# Antibody Fv edits against a Bacillaceae FeS cluster biogenesis domain-containing protein

Target, an FeS cluster biogenesis domain-containing protein from Bacillaceae: MKVHFTELAKDQLDSYYNEHQQQAGLQLLYDTDGCGCSVDGVFILTIQDEQEHVDMELSSNYRPVGIESRHAVFLDEEMTVDFLPKYQTFMLKSDQQIINPRMRFVSRRENDGEET

Starting Fv, with the heavy chain (HC) and light chain (LC) each numbered sequentially: VH: QVQLPESGPRLVKPSETLSLTCSVSGESIDYEYYSWTWIRQHPGKGLEWIGNINNFGFKLYSPSLKTRLTISIDTSKNQFYLRLNSATAADTAVYYCARQTFIVEDDTVHLFLMDVWGQGTTVTVSS VL: DIVMTQSPLSLPVTPGEPASISCRSSQSLVDSNGGNLLDWYLQKPGQSPQLLIYLVSNRFSGVPDRFSGSGSGTYFTLKISRVEAEDVGVYYCMQDYNNLYTFGQGTKVEIK

Structure prediction before any mutation:
């Protein structure tokens, strides 16, 4: 499985990593928060310490991307992460489908106050 | 009531850096569905969008200014900033900060609207 | 590189009469969902700009119903059915189609 980051997506993420002095890896997490039910999740793009169940790494043209292997069934073999400047958020897609047209970005803030 | 006062030097010498602060009051800028925007208005002319930034620091810059432009945000101070290097007389303008807000139409987000504006500050680039 | 062209650039009006302002884009503003990404702003004398109309025809909160917008593709119109003295100022169209926000050059509405 591969993820291609567009130049625009890489530029935005680089800016975030540099300004916040982040070291955590990229992850695509299947977020079911808000319903607690089994059928109603979306992928989010995260920069945070690896979750206990993140056990698979996708190759990319940017940074490695961690996922939970049980969620790979909801993804495609080759995917693209793009940044949507108008919405200031990401999109996850493949040649066959749009997996998440407005993929939320979630990042754990540093407690040392650099971001505030 | 949300307010967006602009502040900074009113006179900038050519080749120096133009620097402005927008101080947001009445709400937190640490909200992912707002974007914080700089717009300018040249003397006797129309509006020109400069760029924007969100609470995570994701930015979009006008291509004509991108090489000289830095927009930054400090959520702990509830402020965002404009820095324009190598100022020229063509940068003389009234500078506005504005909030871009998210309008949800049906089941999708369709646009960001500039719904709250500051009062503007005049910056003159002159020797 | 979308160019927004407004007409007229100056519009003297008589209170109680209708007014019409046009806005033309150098390319279509229709997005993949069929929406036309065109907004209108008003800058009253001595004030900051304010949002008036979004997505061609939707009035922003508090905007009187004498303001209406129409159009599609590359040609858009703002109409004021009965001009009031408080409607004077500079009207701007703005596109937000192509990852940028481009304003027209403005139409100054003033009482003649």
């Amino acid at each position: 499985m591969k993820v291609h980051f567009t130049e625009l997506a890489k530029d935005q993420l680089d800016s975030y990593y540099n300004e916040h002095q982040q070291q955590a890896g990229l992850q695509l997490l299947y977020d079911t928060d808000g319903c607690g039910c089994s059928v109603d999740g979306v992928f989010i793009l995260t920069i945070q310490d690896e979750q206990e169940h993140v056990d698979m790494e996708l190759s990319s043209n940017y940074r490695p991307v961690g996922i939970e292997s049980r969620h790979a069934v909801f993804l495609d073999e080759e995917m693209t992460v793009d940044f949507l400047p108008k919405y200031q958020t990401f999109m996850l897609k493949s040649d066959q489908q749009i997996i998440n047209p407005r993929m939320r970005f979630v990042s754990r803030r540093e407690n040392d106050g650099e971001e505030t | 009531q949300v307010q967006l006062p602009e502040s900074g030097p009113r006179l900038v010498k050519p080749s120096e850096t133009l620097s402005l602060t927008c101080s947001v009051s009445g709400e937190s800028i640490d909200y992912e569905y707002y974007s914080w925007t700089w717009i300018r208005q040249h003397p006797g002319k129309g509006l020109e969008w400069i760029g924007n930034i969100n609470n995570f620091g994701f930015k979009l810059y006008s291509p004509s200014l991108k090489t000289r432009l830095t927009i930054s945000i400090d959520t702990s101070k509830n402020q965002f900033y404009l820095r324009l290097n190598s100022a020229t007389a063509a940068d003389t303008a009234v500078y506005y900060c504005a909030r871009q807000t998210f309008i949800v139409e049906d089941d999708t987000v369709h646009l960001f609207l500039m719904d709250v504006w500051g009062q503007g500050t005049t910056v003159t680039v002159s020797s | 590189d979308i160019v927004m062209t407004q007409s007229p650039l100056s519009l003297p009006v008589t209170p109680g009469e209708p007014a019409s302002i046009s806005c033309r884009s150098s390319q279509s503003l229709v997005d993949s969902n069929g929406g036309n990404l065109l907004d209108w702003y008003l800058q009253k004398p001595g004030q900051s700009p304010q949002l008036l109309i979004y997505l061609v025809s939707n009035r922003f909160s508090g905007v009187p119903d004498r303001f209406s917008g129409s159009g599609s593709g590359t040609y858009f119109t703002l109409k004021i059915s009965r001009v009031e003295a408080e409607d004077v100022g500079v009207y701007y169209c703005m596109q937000d189609y192509n990852n940028l926000y481009t304003f027209g050059q403005g139409t100054k509405v003033e009482i003649k």

Nothing was measured in a laboratory, and every structure and outcome below was a computational prediction.

## 1. HC Y33->W

The predicted affinity conferred by HC Y33->W roughly equalled that of the incumbent, the starting design, which stayed in place. The edit enlarged an aromatic side chain in CDR-H1. Neither Fv could be placed reliably on the target, so no contacts could be assigned to either ring.

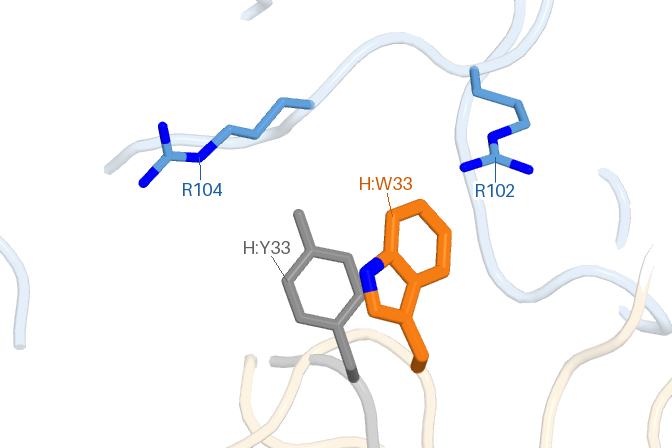
HC Y33->W near target R102 and R104, with the old side chain in gray, the new one in orange and target residues in blue. Throughout, dashed lines are the polar contacts of just the one model drawn; some don't hold up in repeat predictions, and the text doesn't count them.

## 2. HC S35->N + HC T108->E

For HC S35->N + HC T108->E, the predicted binding outlook was negative, and both edits were dropped. The first replaced a small hydroxyl with an amide in CDR-H1, and the second added negative charge to CDR-H3. The binding mode remained uncertain, and the loss could not be attributed to either edit alone.

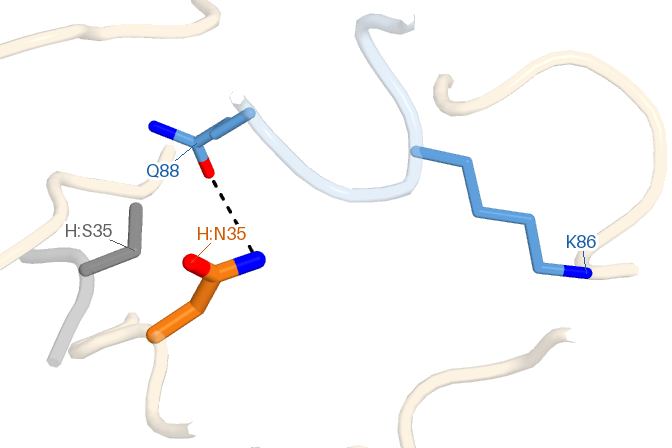
HC S35->N, shown with target K86 and Q88.

## 3. HC S35->K

After HC S35->K, the Fv was predicted to bind more loosely, and the serine was retained. Lysine brought a long, positively charged side chain into CDR-H1. Both mutants that enlarged this residue had fared worse, which might reflect limited room, although no dependable model of the complex was available to show it.

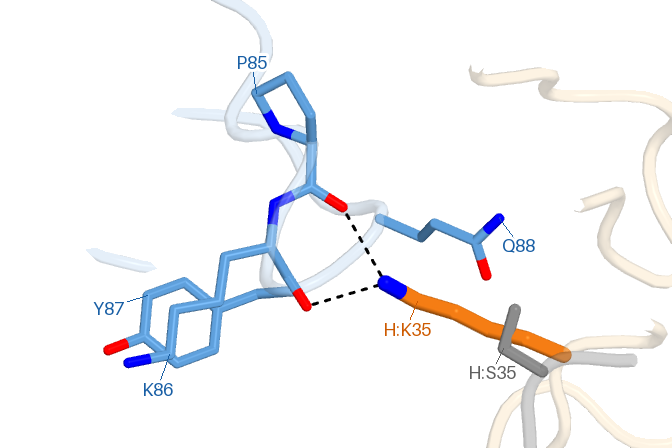
HC S35->K, shown with target P85, K86, Y87 and Q88.

## 4. HC K59->L

The computed affinity with HC K59->L trailed that of the incumbent, so the edit was discarded. It exchanged a charged CDR-H2 side chain for a branched hydrophobic one. The Fv had no well-defined position on the target before or after, leaving the decline unexplained.

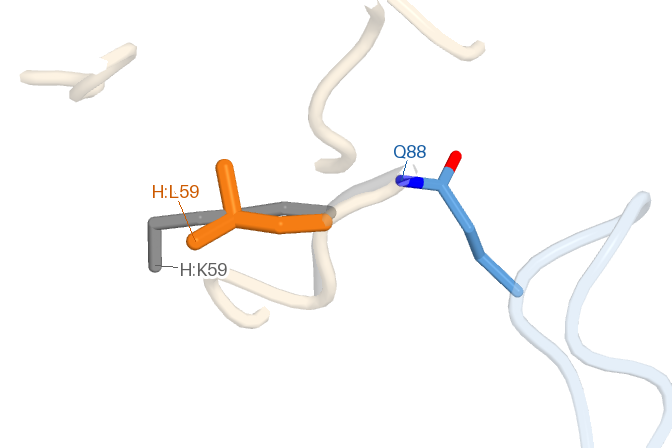
HC K59->L beside target Q88, with the old binder laid onto the new pose.

## 5. HC F58->Q

HC F58->Q had an unfavorable predicted effect on binding and was not kept. A polar amide took the place of an aromatic ring in CDR-H2, reducing the nonpolar surface available for burial. The complex was still too uncertain to identify any lost contact.

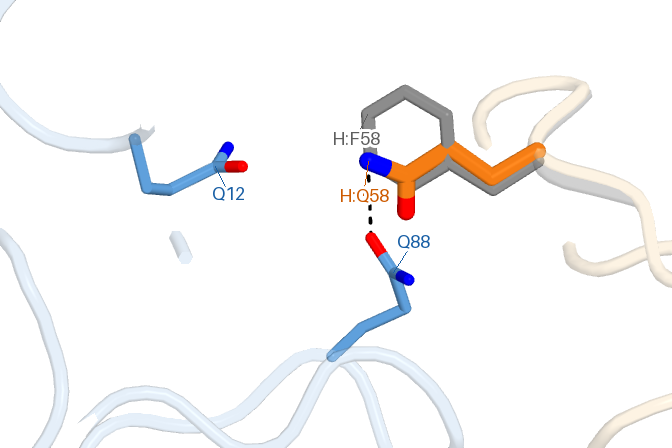
HC F58->Q beside target Q12 and Q88, with the old binder laid onto the new pose.

## 6. HC D30->S

With HC D30->S, binding was expected to weaken, and the incumbent stood. The edit removed a negative charge from CDR-H1 while keeping the side chain small and polar. No reliable interface emerged to account for the result.

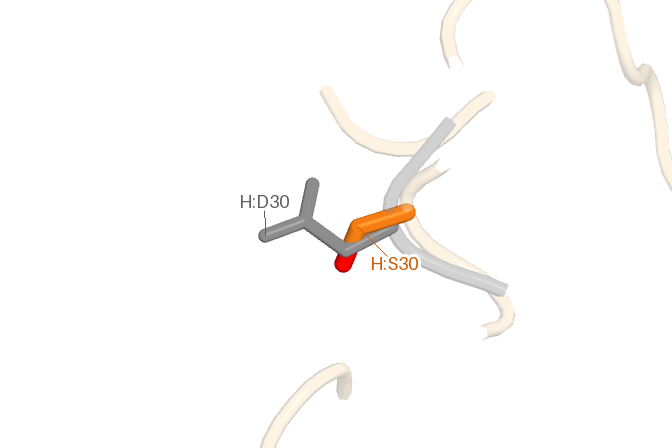
HC D30->S, with the old binder laid onto the new pose and no target residue close enough to be drawn.

## 7. HC F58->S

The modelled affinity conferred by HC F58->S fell below that of the incumbent, and the phenylalanine stayed. Contacts again could not be assigned. Two polar replacements of different sizes had now fared worse at this CDR-H2 position, suggesting that its ring or its hydrophobicity was useful.

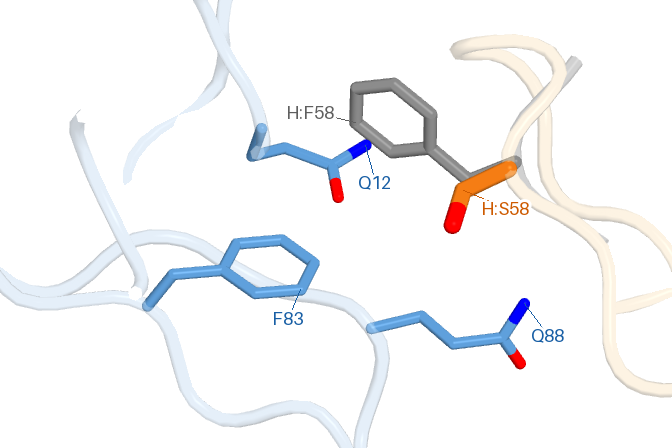
HC F58->S beside target Q12, F83 and Q88, with the old binder laid onto the new pose.

## 8. LC N99->D

For LC N99->D, the predicted binding outlook was positive, and the mutant became the incumbent. The Fv now adopted a credible pose, in which the new CDR-L3 aspartate rested against P85 in a helical segment of the target.

The edit added negative charge with little change in shape. Attraction to the neighboring target K86 may have helped, but no salt bridge from LC D99 was seen, and the proline contact alone did not explain the gain.

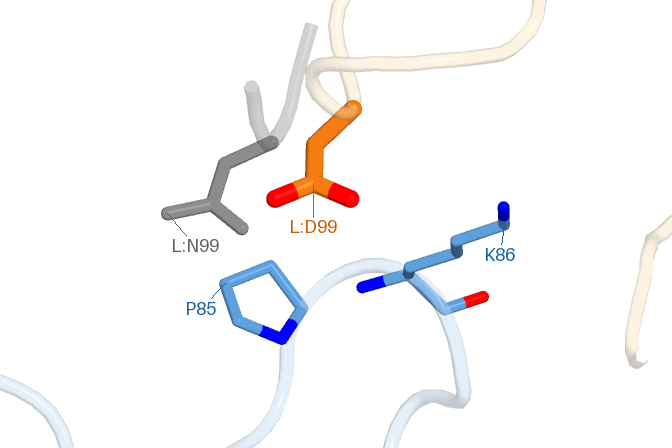
LC N99->D, shown with target P85 and K86.

## 9. HC L60->Y

After HC L60->Y, the Fv was predicted to bind about as before, and the incumbent was unchanged. Both leucine and tyrosine at this CDR-H2 position lay against target P85. HC F56 also gained a contact with target V106, without a clear net benefit. Either side chain apparently supplied enough nonpolar surface to cover the proline.

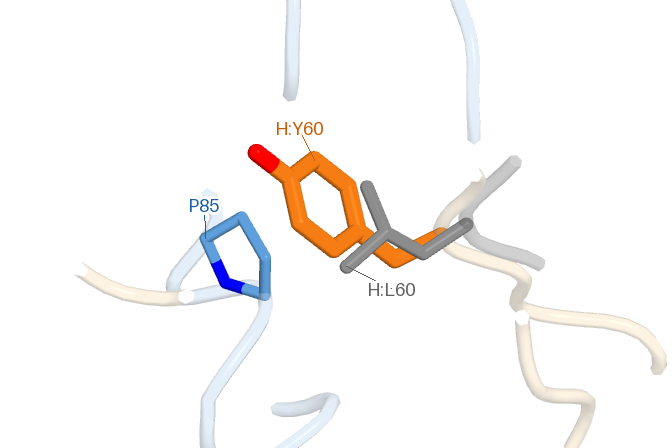
HC L60->Y, shown with target P85.

## 10. HC H110->D

The predicted affinity conferred by HC H110->D exceeded that of the incumbent, and the edit was carried forward with LC N99->D. The CDR-H3 histidine had packed against target Y87 and R102. Aspartate kept the contact with Y87 and formed a salt bridge with R102, a loop residue.

The gain probably came from charge complementarity. A largely neutral histidine offers an arginine little electrostatic attraction, whereas a carboxylate pairs well with its guanidinium group.

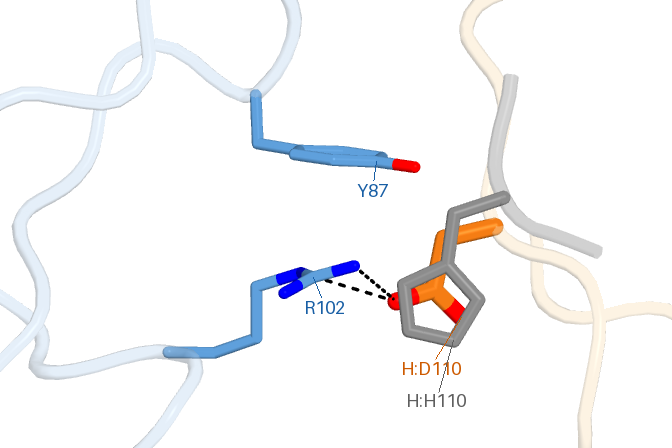
HC H110->D, shown with target Y87 and R102.

## 11. HC L60->R + HC F112->Y

HC L60->R + HC F112->Y gave a negative computed outlook for binding, and neither edit was adopted. In CDR-H2, arginine touched target P85 as leucine had. In CDR-H3, phenylalanine had contacted both target K86 and Y87, but tyrosine retained only Y87.

The lost lysine contact may have mattered, as may the added positive charge near a segment that already carried K86. Neither edit was tested alone, so their effects could not be separated.

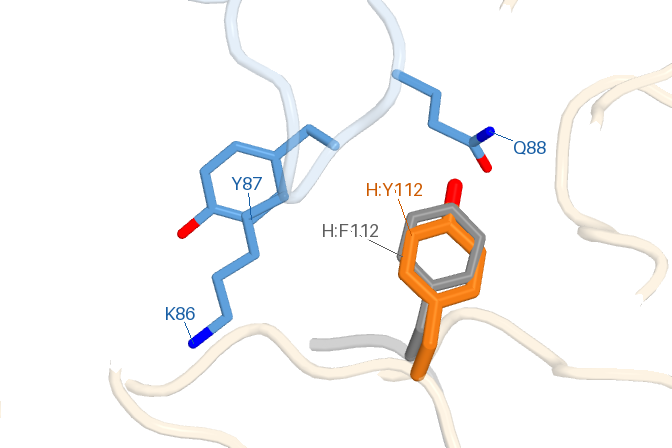
HC F112->Y, shown with target K86, Y87 and Q88.

## 12. HC L60->Y

With HC L60->Y, now made on the incumbent carrying HC D110, predicted binding was essentially unchanged, and leucine was retained. The tyrosine preserved the contact with target P85 and also reached target L8. In two backgrounds, therefore, the larger ring had brought an extra contact somewhere in the interface without a clear advantage.

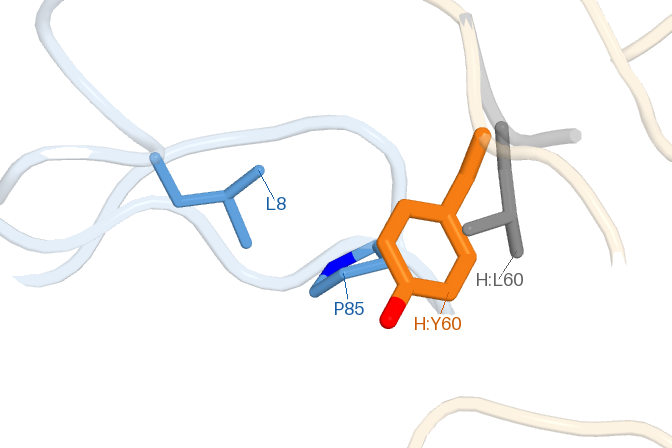
HC L60->Y, shown with target L8 and P85.

## 13. HC F102->M + LC Y101->W

The modelled affinity with HC F102->M + LC Y101->W surpassed that of the incumbent, and both edits were kept. In CDR-H3, phenylalanine had only grazed target Y87, whereas methionine packed against it. In CDR-L3, a marginal contact between tyrosine and target K86 became a fuller one with tryptophan. Elsewhere, HC F58 gained packing with target Q88, as did LC D96 with target K86.

A flexible methionine can conform to an aromatic ring, and a broad indole can cover the aliphatic stem of a lysine. Both were plausible contributors, but the mutant did not distinguish between them.

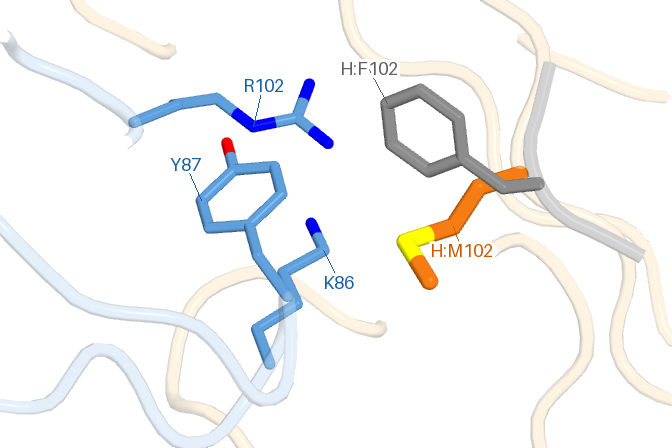
HC F102->M, shown with target K86, Y87 and R102.

## 14. LC D96->H

For LC D96->H, the predicted effect on binding was favorable, and the mutant replaced the incumbent. The CDR-L3 aspartate had engaged target K86 through a salt bridge, packing and a backbone hydrogen bond. Histidine made only slight contact with that lysine, while HC V104 in CDR-H3 gained packing against target Y87.

The local losses did not explain the improvement. One possibility was that releasing the lysine let the Fv settle more closely around Y87.

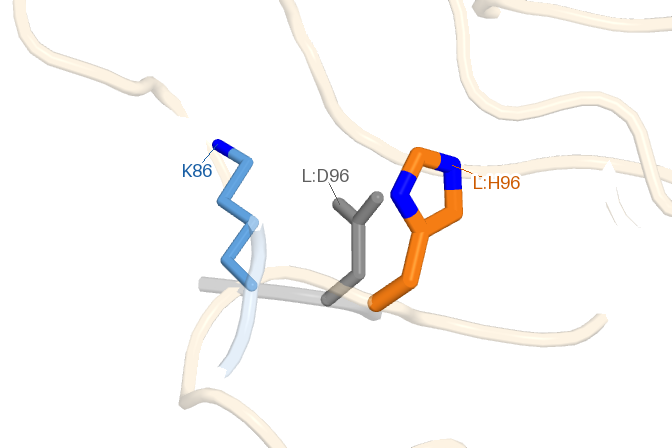
LC D96->H, shown with target K86.

## 15. HC M102->L

After HC M102->L, the Fv was predicted to bind far more loosely, and methionine was retained. Methionine had packed against target Y87, but leucine made no consistent contact with the target. The losses spread beyond the edited CDR-H3 residue: HC V104 left target Y87, HC F112 left target K86, and HC N54 lost its hydrogen bond to the backbone of target Q88.

Hydrophobicity alone was evidently insufficient. The shorter, branched leucine and the earlier rigid phenylalanine both engaged Y87 poorly, suggesting that the site suited the reach and flexibility of methionine.

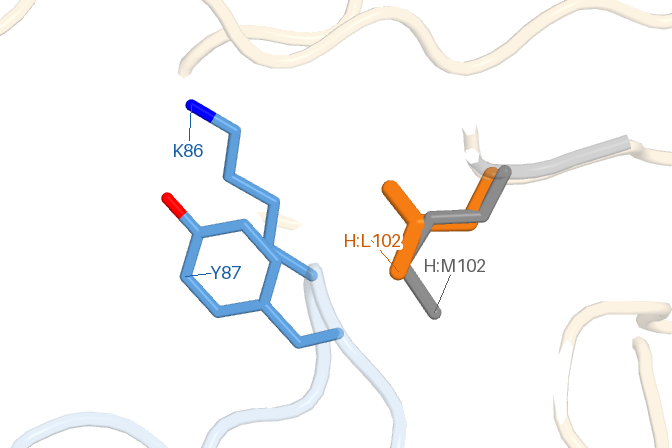
HC M102->L, shown with target K86 and Y87.

## Final design and target preferences

The best design overall was mutant 14, which combined LC N99->D + HC H110->D + HC F102->M + LC Y101->W + LC D96->H. Its predicted binding was far better than that of the starting Fv, and its interface was modelled with confidence.

Final sequence: VH: QVQLPESGPRLVKPSETLSLTCSVSGESIDYEYYSWTWIRQHPGKGLEWIGNINNFGFKLYSPSLKTRLTISIDTSKNQFYLRLNSATAADTAVYYCARQTMIVEDDTVDLFLMDVWGQGTTVTVSS VL: DIVMTQSPLSLPVTPGEPASISCRSSQSLVDSNGGNLLDWYLQKPGQSPQLLIYLVSNRFSGVPDRFSGSGSGTYFTLKISRVEAEDVGVYYCMQHYNDLWTFGQGTKVEIK

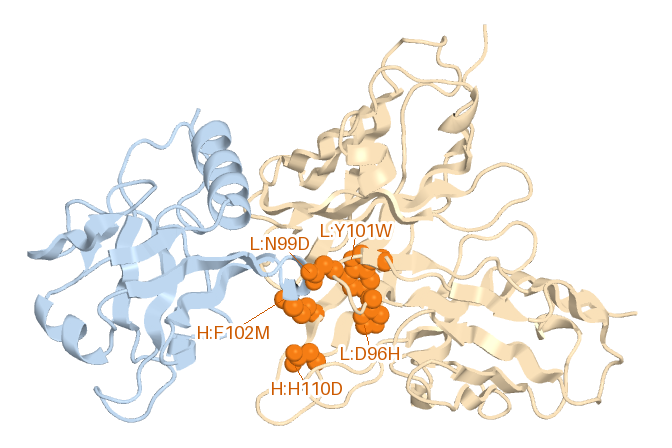
The whole final complex, with the target in pale blue, the binder in pale orange and side chains that differ from the start as orange spheres.

The modelled interface centered on target P85 to Q88. Target Y87 was surrounded by HC M102, V104, D110 and F112, with HC D110 also hydrogen bonding to it and HC F112 extending to target K86. HC L60 and LC D99 covered target P85. Target Q88, in a strand, formed hydrogen bonds with HC S35, N52 and N54 and with the backbone of HC F58.

Two CDR-H2 rings engaged an adjoining, largely aromatic surface. HC F58 packed against target Q12, F83, F90 and F105, and HC F56 against target Y16, F105 and S107, while the backbone of HC K59 hydrogen bonded to target Q12. Salt bridges joined HC E32 to target R104 and HC D110 to target R102. These contacts were consistent with the earlier losses at HC 35 and 58, although those mutants had no reliable poses.

Overall, the predictions favored a flexible methionine at HC 102 against target Y87, an acid at HC 110 facing target R102, and aspartate at LC 99 beside target P85. They also supported a small polar residue at HC 35, an aromatic ring at HC 58 and either leucine or tyrosine at HC 60, while tryptophan at LC 101 was supported only together with HC M102. A salt bridge from LC 96 to target K86 was dispensable, and histidine was preferred there. The predictions disfavored lysine at HC 35, polar replacements at HC 58, HC K59->L, HC D30->S, the pairs HC S35->N + HC T108->E and HC L60->R + HC F112->Y, and above all leucine at HC 102.